# Mutating a minibinder against a Bacillales DUF6081 family protein

The binder covers a stretch of β-strands and adjoining loops on the target, a DUF6081 family protein from Bacillales. This surface offers both backbone hydrogen bonds and hydrophobic side chains.

Target sequence: MNGSISFEISIRARTENTVPDDLYDGFVSLNLLDFSTGAALDFFAGNEKYASVYGILPFPGVEVPDSGQTKYFCIFTEEIDFKKREFNTYKIIYHRGKDEVVFLVNGKEVRKEANVPLKFNSFTVALGLMTEKDLSPEGSTSLHGQGIIGEWSPITITINE

Starting binder, 63 residues: GKPRMEYNQKTKILIITPADGTIYKIDIIIEKGDIMEVSIGDALLVVIRDPDSLIILLQYKIN

Predicted complex (target, then binder):
């Protein structure tokens, strides 16, 4: 591979007081961000499933194209080969020369996207705990009182020129 | 050790344990529409509260 960067990390995720099969009620993440361009590459990990994510986020000064294929971000949830409540190893490879991103879980490719409209001038690496459900009972499908617990390995970053 | 973060909405306490074992306990007292930033060693903790989500990010810049 020519002109690539990869990020690899192991994550053990669990939640408490969450809707069991609803990833968005609570999850743990790896986030690769460039706030100047809006570029984002992520893995989300919950109790029973994980998701791979790429997109362009609408930070101040960022124009997000409406291509019909990628409006804000494209999320793909999956349960196959997921070791529930155990460490799983997540890897994201960005191939600059091909405009390609590859997502791997436990050494297996789970998603590949070609011709992605992402531009990274730099990378901010973030470890996250998130809920996409309102914390109050009004207007939310959450059970509320969410507990979100994440453990991460050190991140391994590999640059291949 | 392994870095760990734990948040519970009932207590509103975030516990961060970096690899060196130092324990940080932070009260997440944040209103809808607000952003909270706290330095945690060499990292920046950013908490974003909007109407539909709570986002807790421990950030490291890579150049």
């Amino acid at each position: 591979m020519n002109g690539s960067i990869s990020f690899e990390i192991s994550i053990r995720a669990r939640t408490e007081n969450t809707v069991p099969d609803d990833l968005y009620d609570g999850f743990v993440s790896l986030n690769l961000l460039d706030f100047s361009t809006g570029a984002a590459l992520d893995f989300f990990a919950g109790n029973e499933k994980y998701a791979s994510v790429y997109g362009i986020l609408p930070f101040p000064g960022v124009e997000v194209p409406d291509s019909g294929q990628t409006k804000y971000f494209c999320i793909f949830t999956e349960e196959i080969d997921f070791k529930k409540r155990e460490f799983n190893t997540y890897k994201i490879i960005y191939h600059r020369g091909k405009d390609e991103v590859v997502f791997l879980v436990n050494g297996k490719e789970v998603r590949k996207e070609a011709n992605v409209p992402l531009k990274f001038n730099s990378f901010t690496v973030a470890l996250g705990l998130m809920t996409e459900k309102d914390l109050s009972p009004e207007g939310s499908t959450s059970l509320h009182g969410q507990g979100i617990i994440g453990e991460w390995s050190p991140i391994t970053i590999t640059i291949n020129e | 050790g392994k870095p760990r973060m734990e948040y519970n909405q009932k207590t509103k306490i975030l516990i961060i344990t970096p690899a060196d074992g130092t324990i940080y306990k932070i009260d997440i007292i944040i209103e809808k529409g607000d952003i909270m930033e706290v330095s945690i060693g060499d990292a920046l903790l950013v908490v974003i509260r909007d109407p539909d989500s709570l986002i807790i990010l421990l950030q490291y810049k890579i150049n």

The binder's first strand pairs with the target around Ile148 to Trp152, and its sixth strand runs along target Phe123 to Thr131. All structures and mutation effects here are computed predictions, not measurements. Mutations are always in the binder, and the parent sequence is the best design so far.

## 1. Gln9Phe and Ile56Thr

Gln9 lies in a loop against target Leu135, Gly145 and Gln146, while Ile56 pairs with and packs against target Leu129. The predicted effect on binding is a large impairment. Phe9 reaches target Met130, Thr131 and Ile148, but Thr56 loses both its backbone bond and its packing. A small polar residue probably suits this hydrophobic spot poorly.

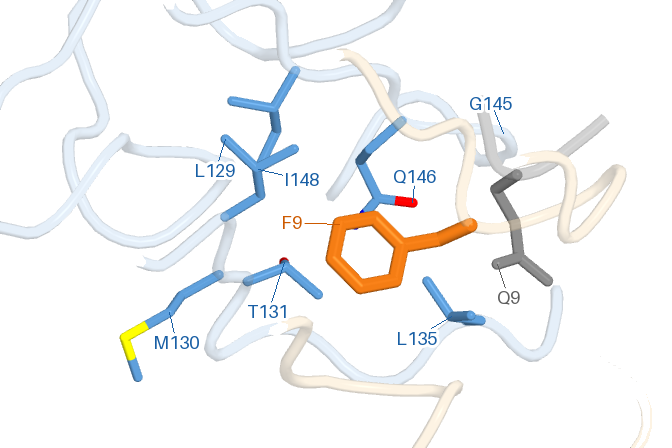
Gln9Phe near target Met130, Thr131 and Ile148, with the old side chain gray, the new one orange and target residues blue. Dashes in these pictures mark polar contacts in a single prediction; the text goes by what most predictions agree on, which may be fewer bonds.

## 2. Met5Tyr and Ile62Val

Met5, in the first strand, rests on target Leu127, Gly128, Leu129 and Trp152. Near the C-terminus, Ile62 touches target Phe123, Val125 and Ile157. Under this variant, the modelled interaction is strongly disfavoured. Tyr5 loses Gly128, and Val62 loses Phe123, backbone bond included. The rigid ring may fit poorly, or valine may be too short.

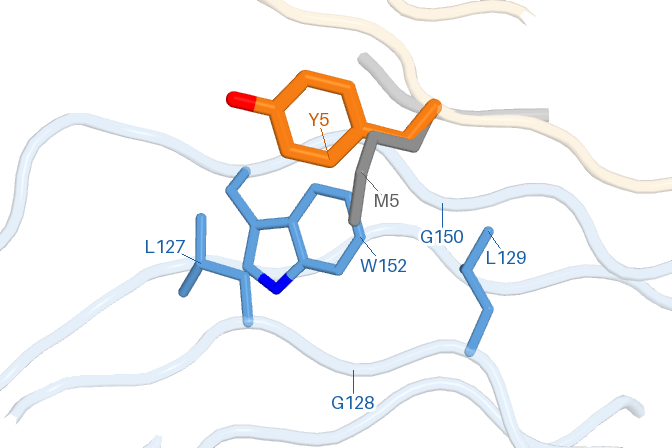
Met5Tyr beside target Leu127, Gly128, Leu129 and Trp152.

## 3. Leu54Lys and Ile62Leu

Leu54 pairs with target Thr131 and packs against Leu135; Ile62 pairs with target Phe123. The variant is expected to bind far less tightly than the parent sequence. The binder shifts, leaving Lys54 against target Asp134 and Leu62 paired with target Val125. Disturbing both ends of the sixth strand may unsettle its alignment.

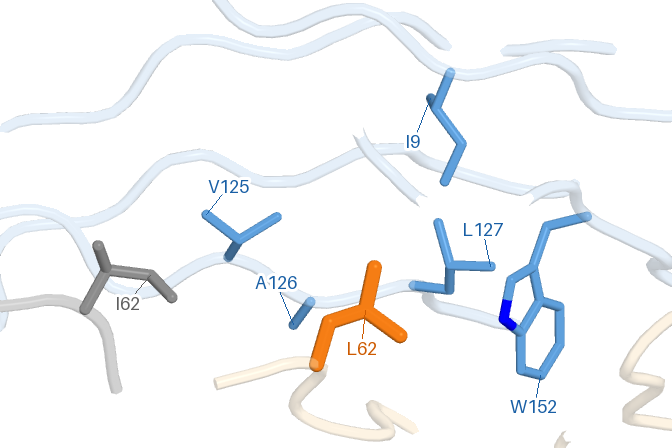
Ile62Leu near target Val125, Leu127 and Trp152, with the old binder laid onto the new pose.

## 4. Arg4Val and Leu57Gln

Arg4 touches target Glu151 but lies near the like-charged target Arg14. Leu57, midway along the sixth strand, contacts target Ala126. The prediction is an improvement, so this variant becomes the parent sequence. Val4 keeps the Glu151 contact without the charge repulsion, while Gln57 hydrogen-bonds to target Asn31 and reaches Met130. Either change could account for the gain.

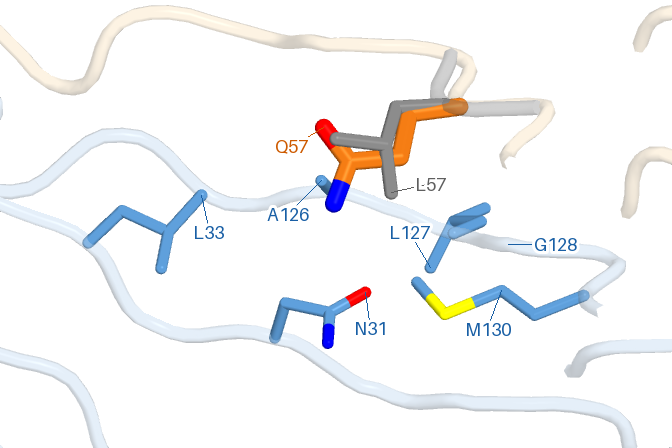
Leu57Gln among target Asn31, Ala126 and Met130.

## 5. Leu54Phe and Leu58Arg

Leu54 now packs against target Leu143 while bonding to Thr131, and Leu58 pairs with target Leu127 through its backbone. Interaction is predicted to be strongly disfavoured. No reliable binding arrangement emerges, so new contacts cannot be read. Added bulk at 54 or a charge beside hydrophobic Leu127 could be responsible.

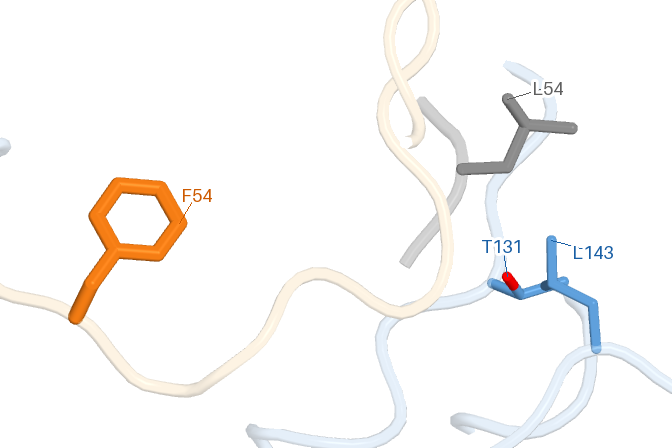
Leu54Phe near target Thr131 and Leu143, with the variant laid onto the earlier design's pose.

## 6. Asp52Trp and Leu54Ala

Asp52, in the loop before the sixth strand, bonds through its backbone to target Lys133; Leu54 holds target Thr131 and Leu143. Predicted binding is much weaker than for the parent sequence. Trp52 reaches Leu143 but gives up Lys133, and Ala54 only grazes the target. The tryptophan apparently cannot make up for the lost backbone pairing.

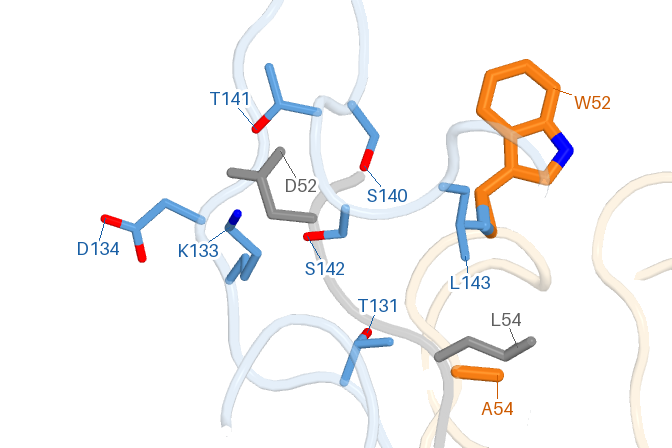
Leu54Ala and Asp52Trp near target Thr131, Lys133 and Leu143.

## 7. Lys10Ser and Leu58Ser

Lys10 sits in a loop against target Gly145, and Leu58 pairs with target Leu127. The computed result is a severe impairment, and the binder cannot be placed with confidence. Serine favours strands less than leucine does and may weaken the pairing at 58, though Ser10 could also contribute.

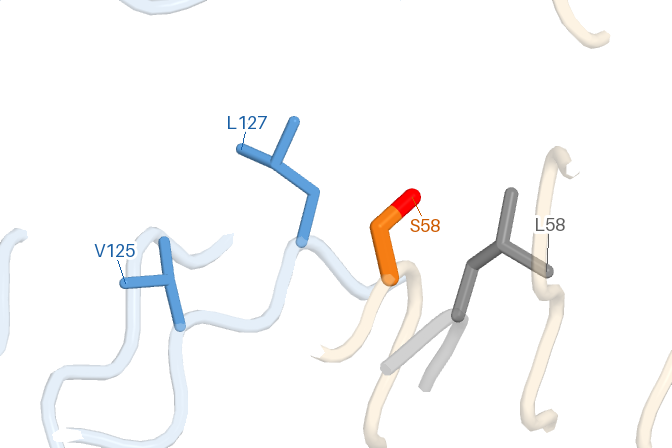
Leu58Ser beside target Val125 and Leu127.

## 8. Ile55Asn and Tyr60Ala

In the sixth strand, Ile55 contacts target Met130 and Glu132, while Tyr60 pairs with target Val125 and covers Leu127. The modelled interaction is heavily disfavoured. Asn55 retains only Met130, Ala60 keeps just its backbone bond, and binder Gln57 loses target Asn31. Reduced hydrophobic coverage is a likely cause.

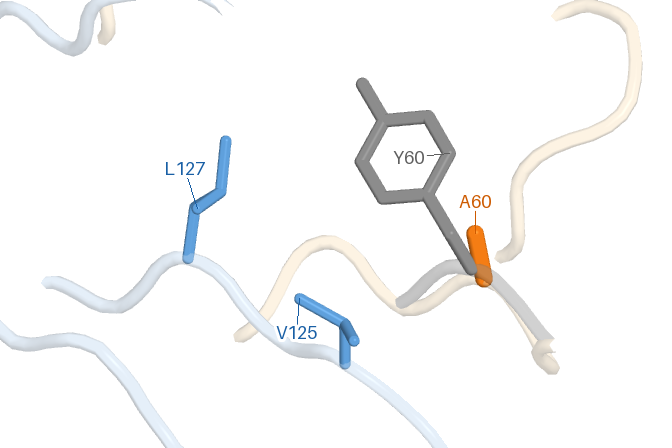
Tyr60Ala next to target Val125 and Leu127.

## 9. Asp52Gly and Leu58Val

Asp52 packs against and bonds to target Lys133, and Leu58 pairs with target Leu127. The variant is predicted to bind less tightly than the parent sequence. The backbone bonds at both positions survive, but the Lys133 packing goes, as does binder Ile55's contact with target Glu132. Glycine may loosen the loop, or valine may fill its space less well.

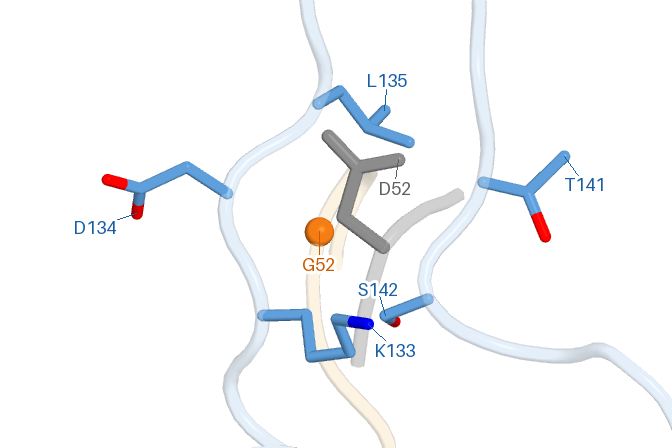
Asp52Gly near target Lys133, Asp134 and Leu135.

## 10. Met5Ser and Lys10Leu

Met5 packs against target Gly128, Leu129 and Trp152, and Lys10 touches target Gly145. A large impairment is predicted, with no dependable model of the complex. Serine probably leaves the hydrophobic patch unfilled, although the effect of Leu10 cannot be separated.

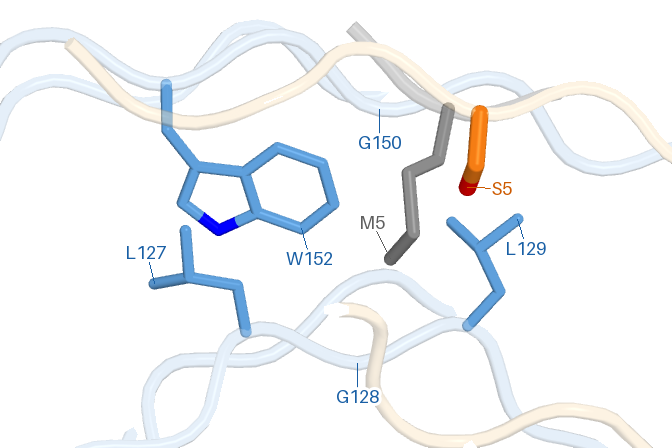
Met5Ser near target Leu127, Leu129 and Trp152, with the variant laid onto the earlier design's pose.

## 11. Met5Arg and Ile56Val

Met5 and Ile56 both contact target Leu129, from different binder strands. Under this variant, predicted interaction is sharply disfavoured. Both positions keep their backbone bonds but lose the Leu129 packing, and Arg5 rests only on target Trp152. Strand pairing alone seems insufficient without a nonpolar cover over Leu129.

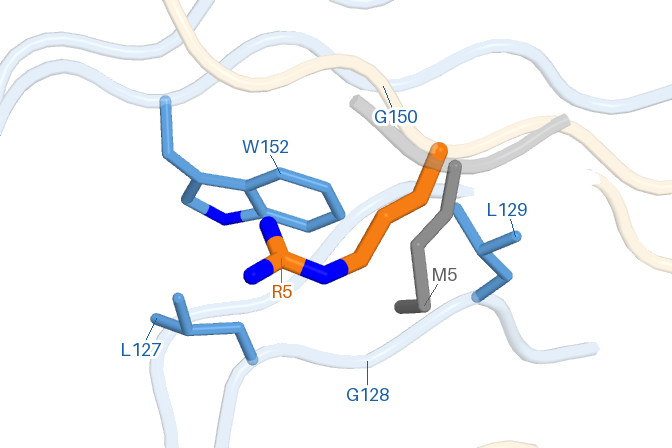
Met5Arg beside target Leu129, Gly150 and Trp152.

## 12. Val4His and Asp52Trp

Val4 touches target Glu151, and Asp52 bonds to target Lys133. Binding is expected to be weaker than for the parent sequence. His4 keeps Glu151, while Trp52 trades Lys133 for target Leu135, Gly139, Ser140 and a hydrogen bond to Ser142. The penalty is smaller than in variant 6, hinting that Leu54 matters, though the variants also differ at position 4.

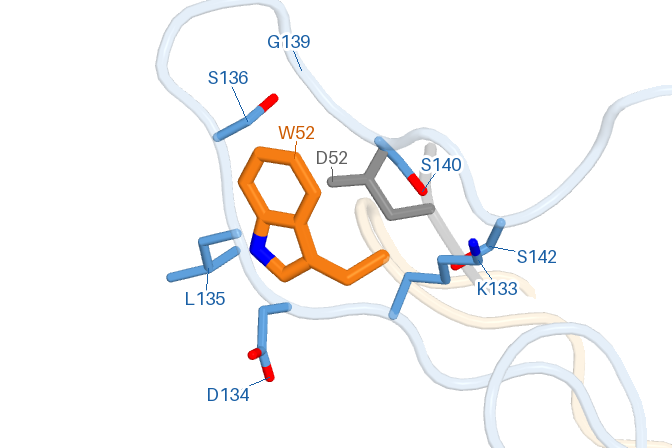
Asp52Trp among target Lys133, Leu135, Ser140 and Ser142.

## 13. Pro3Val and Asp52Asn

Pro3, in the first strand, pairs with target Trp152 and touches Leu127; Asp52 lies against target Lys133. The computed effect is an improvement, and this variant becomes the parent sequence. Val3 adds packing against Trp152, and binder Lys2 forms a salt bridge with target Glu151. Asn52 makes little contact, and binder Gln57 loses its bond to target Asn31. Valine's preference for strands may help, as may removing a negative charge near target Glu132 and Asp134.

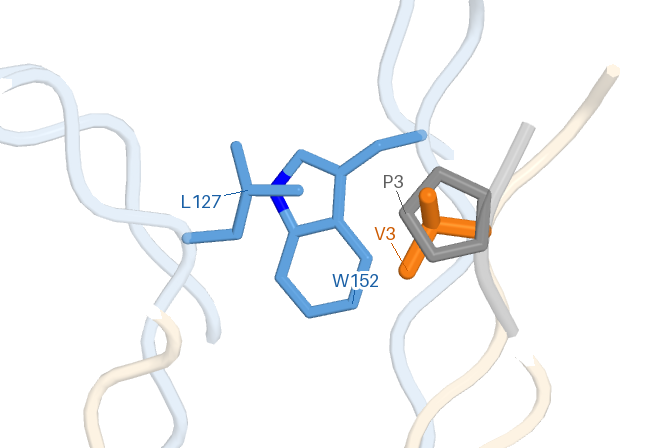
Pro3Val against target Leu127 and Trp152.

## 14. Lys2Tyr and Asn8Asp

Lys2 forms the salt bridge with target Glu151, while Asn8 only brushes target Gly145 to Gly147. Modelled interaction is essentially unaffected, and the parent sequence stays. Tyr2 lies against target Phe87, Trp152, Ser153 and Pro154, and Asp8 remains peripheral. Aromatic packing may offset the lost salt bridge.

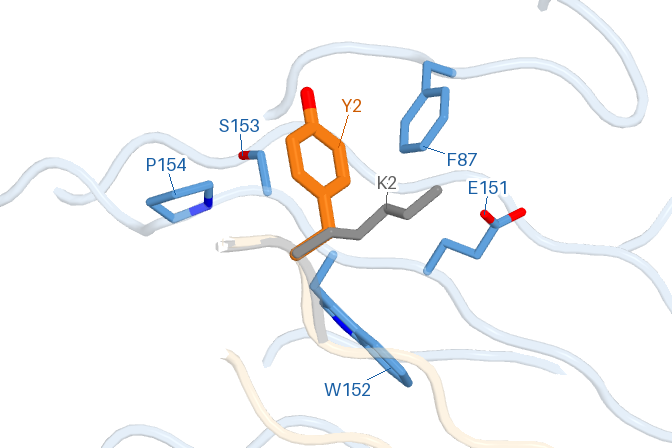
Lys2Tyr near target Phe87, Glu151, Trp152 and Pro154.

## 15. Val3Pro and Gln9Glu

Val3 packs against target Leu127 and Trp152. Gln9 touches target Leu143 and Gly145 and bonds to Gln146. The variant is predicted to bind less tightly than the parent sequence. Pro3 keeps only its backbone bond and binder Lys2 loses its salt bridge, whereas Glu9 preserves glutamine's contacts. This supports valine at 3, though the new charge at 9 may also cost something.

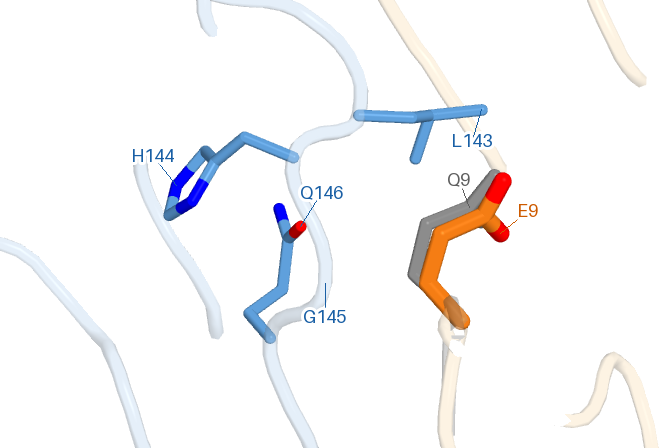
Gln9Glu beside target Leu143, Gly145 and Gln146.

## 16. Ile55Tyr and Leu58Phe

Ile55 rests on target Met130, and Leu58 pairs with target Leu127. The prediction is an impairment. Tyr55 adds a contact with target Glu132 as binder Ser53 loses its own, and Phe58 gains packing against Leu127. These contacts do not explain the decline.

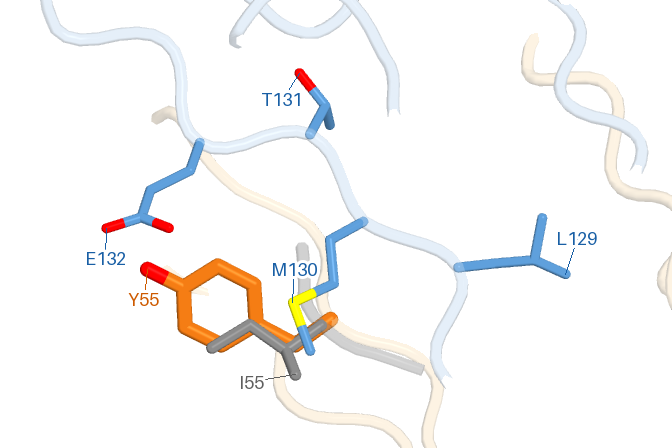
Ile55Tyr near target Met130 and Glu132.

## What the target wants from a binder

The best design is variant 13, which carries Pro3Val, Arg4Val, Asp52Asn and Leu57Gln and has a confidently predicted interface.

Final sequence: GKVVMEYNQKTKILIITPADGTIYKIDIIIEKGDIMEVSIGDALLVVIRDPNSLIIQLQYKIN

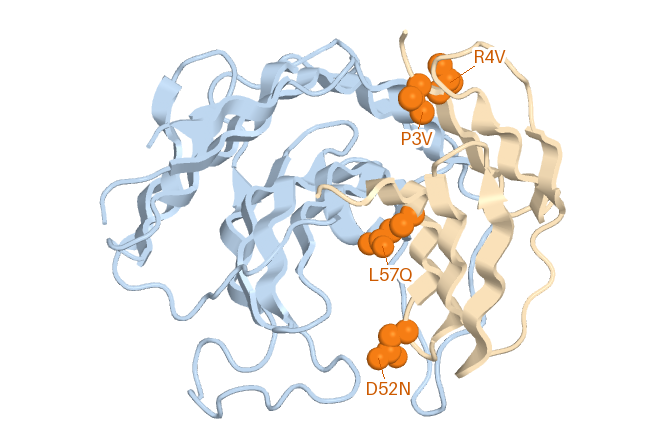
The final complex, with the target pale blue, the binder pale orange and side chains that differ from the start as orange spheres.

The predictions favour backbone pairing along both binder strands: positions 3, 5 and 7 with target Trp152, Gly150 and Ile148, and positions 54 to 62 with target Thr131 back to Phe123. Hydrophobic side chains complete the interface. Val3, Met5, Ile56 and Tyr60 together cover target Leu127, Leu129 and Trp152, while Ile55 meets target Met130 and Ile62 meets target Phe123, Val125 and Ile157. Every variant replacing Leu54 or Leu58 fares worse, so leucine is the favoured choice at both.

Around this core, the predictions favour valine at 4, near target Arg14, along with neutral polar residues at 52 and 57. Position 2 appears to accept lysine or tyrosine. They disfavour charged or very small side chains in the hydrophobic core, and aromatic replacements at 5, 52, 54, 55 or 58, even where these add contacts. Because all mutations come in pairs, each single-position preference remains an inference.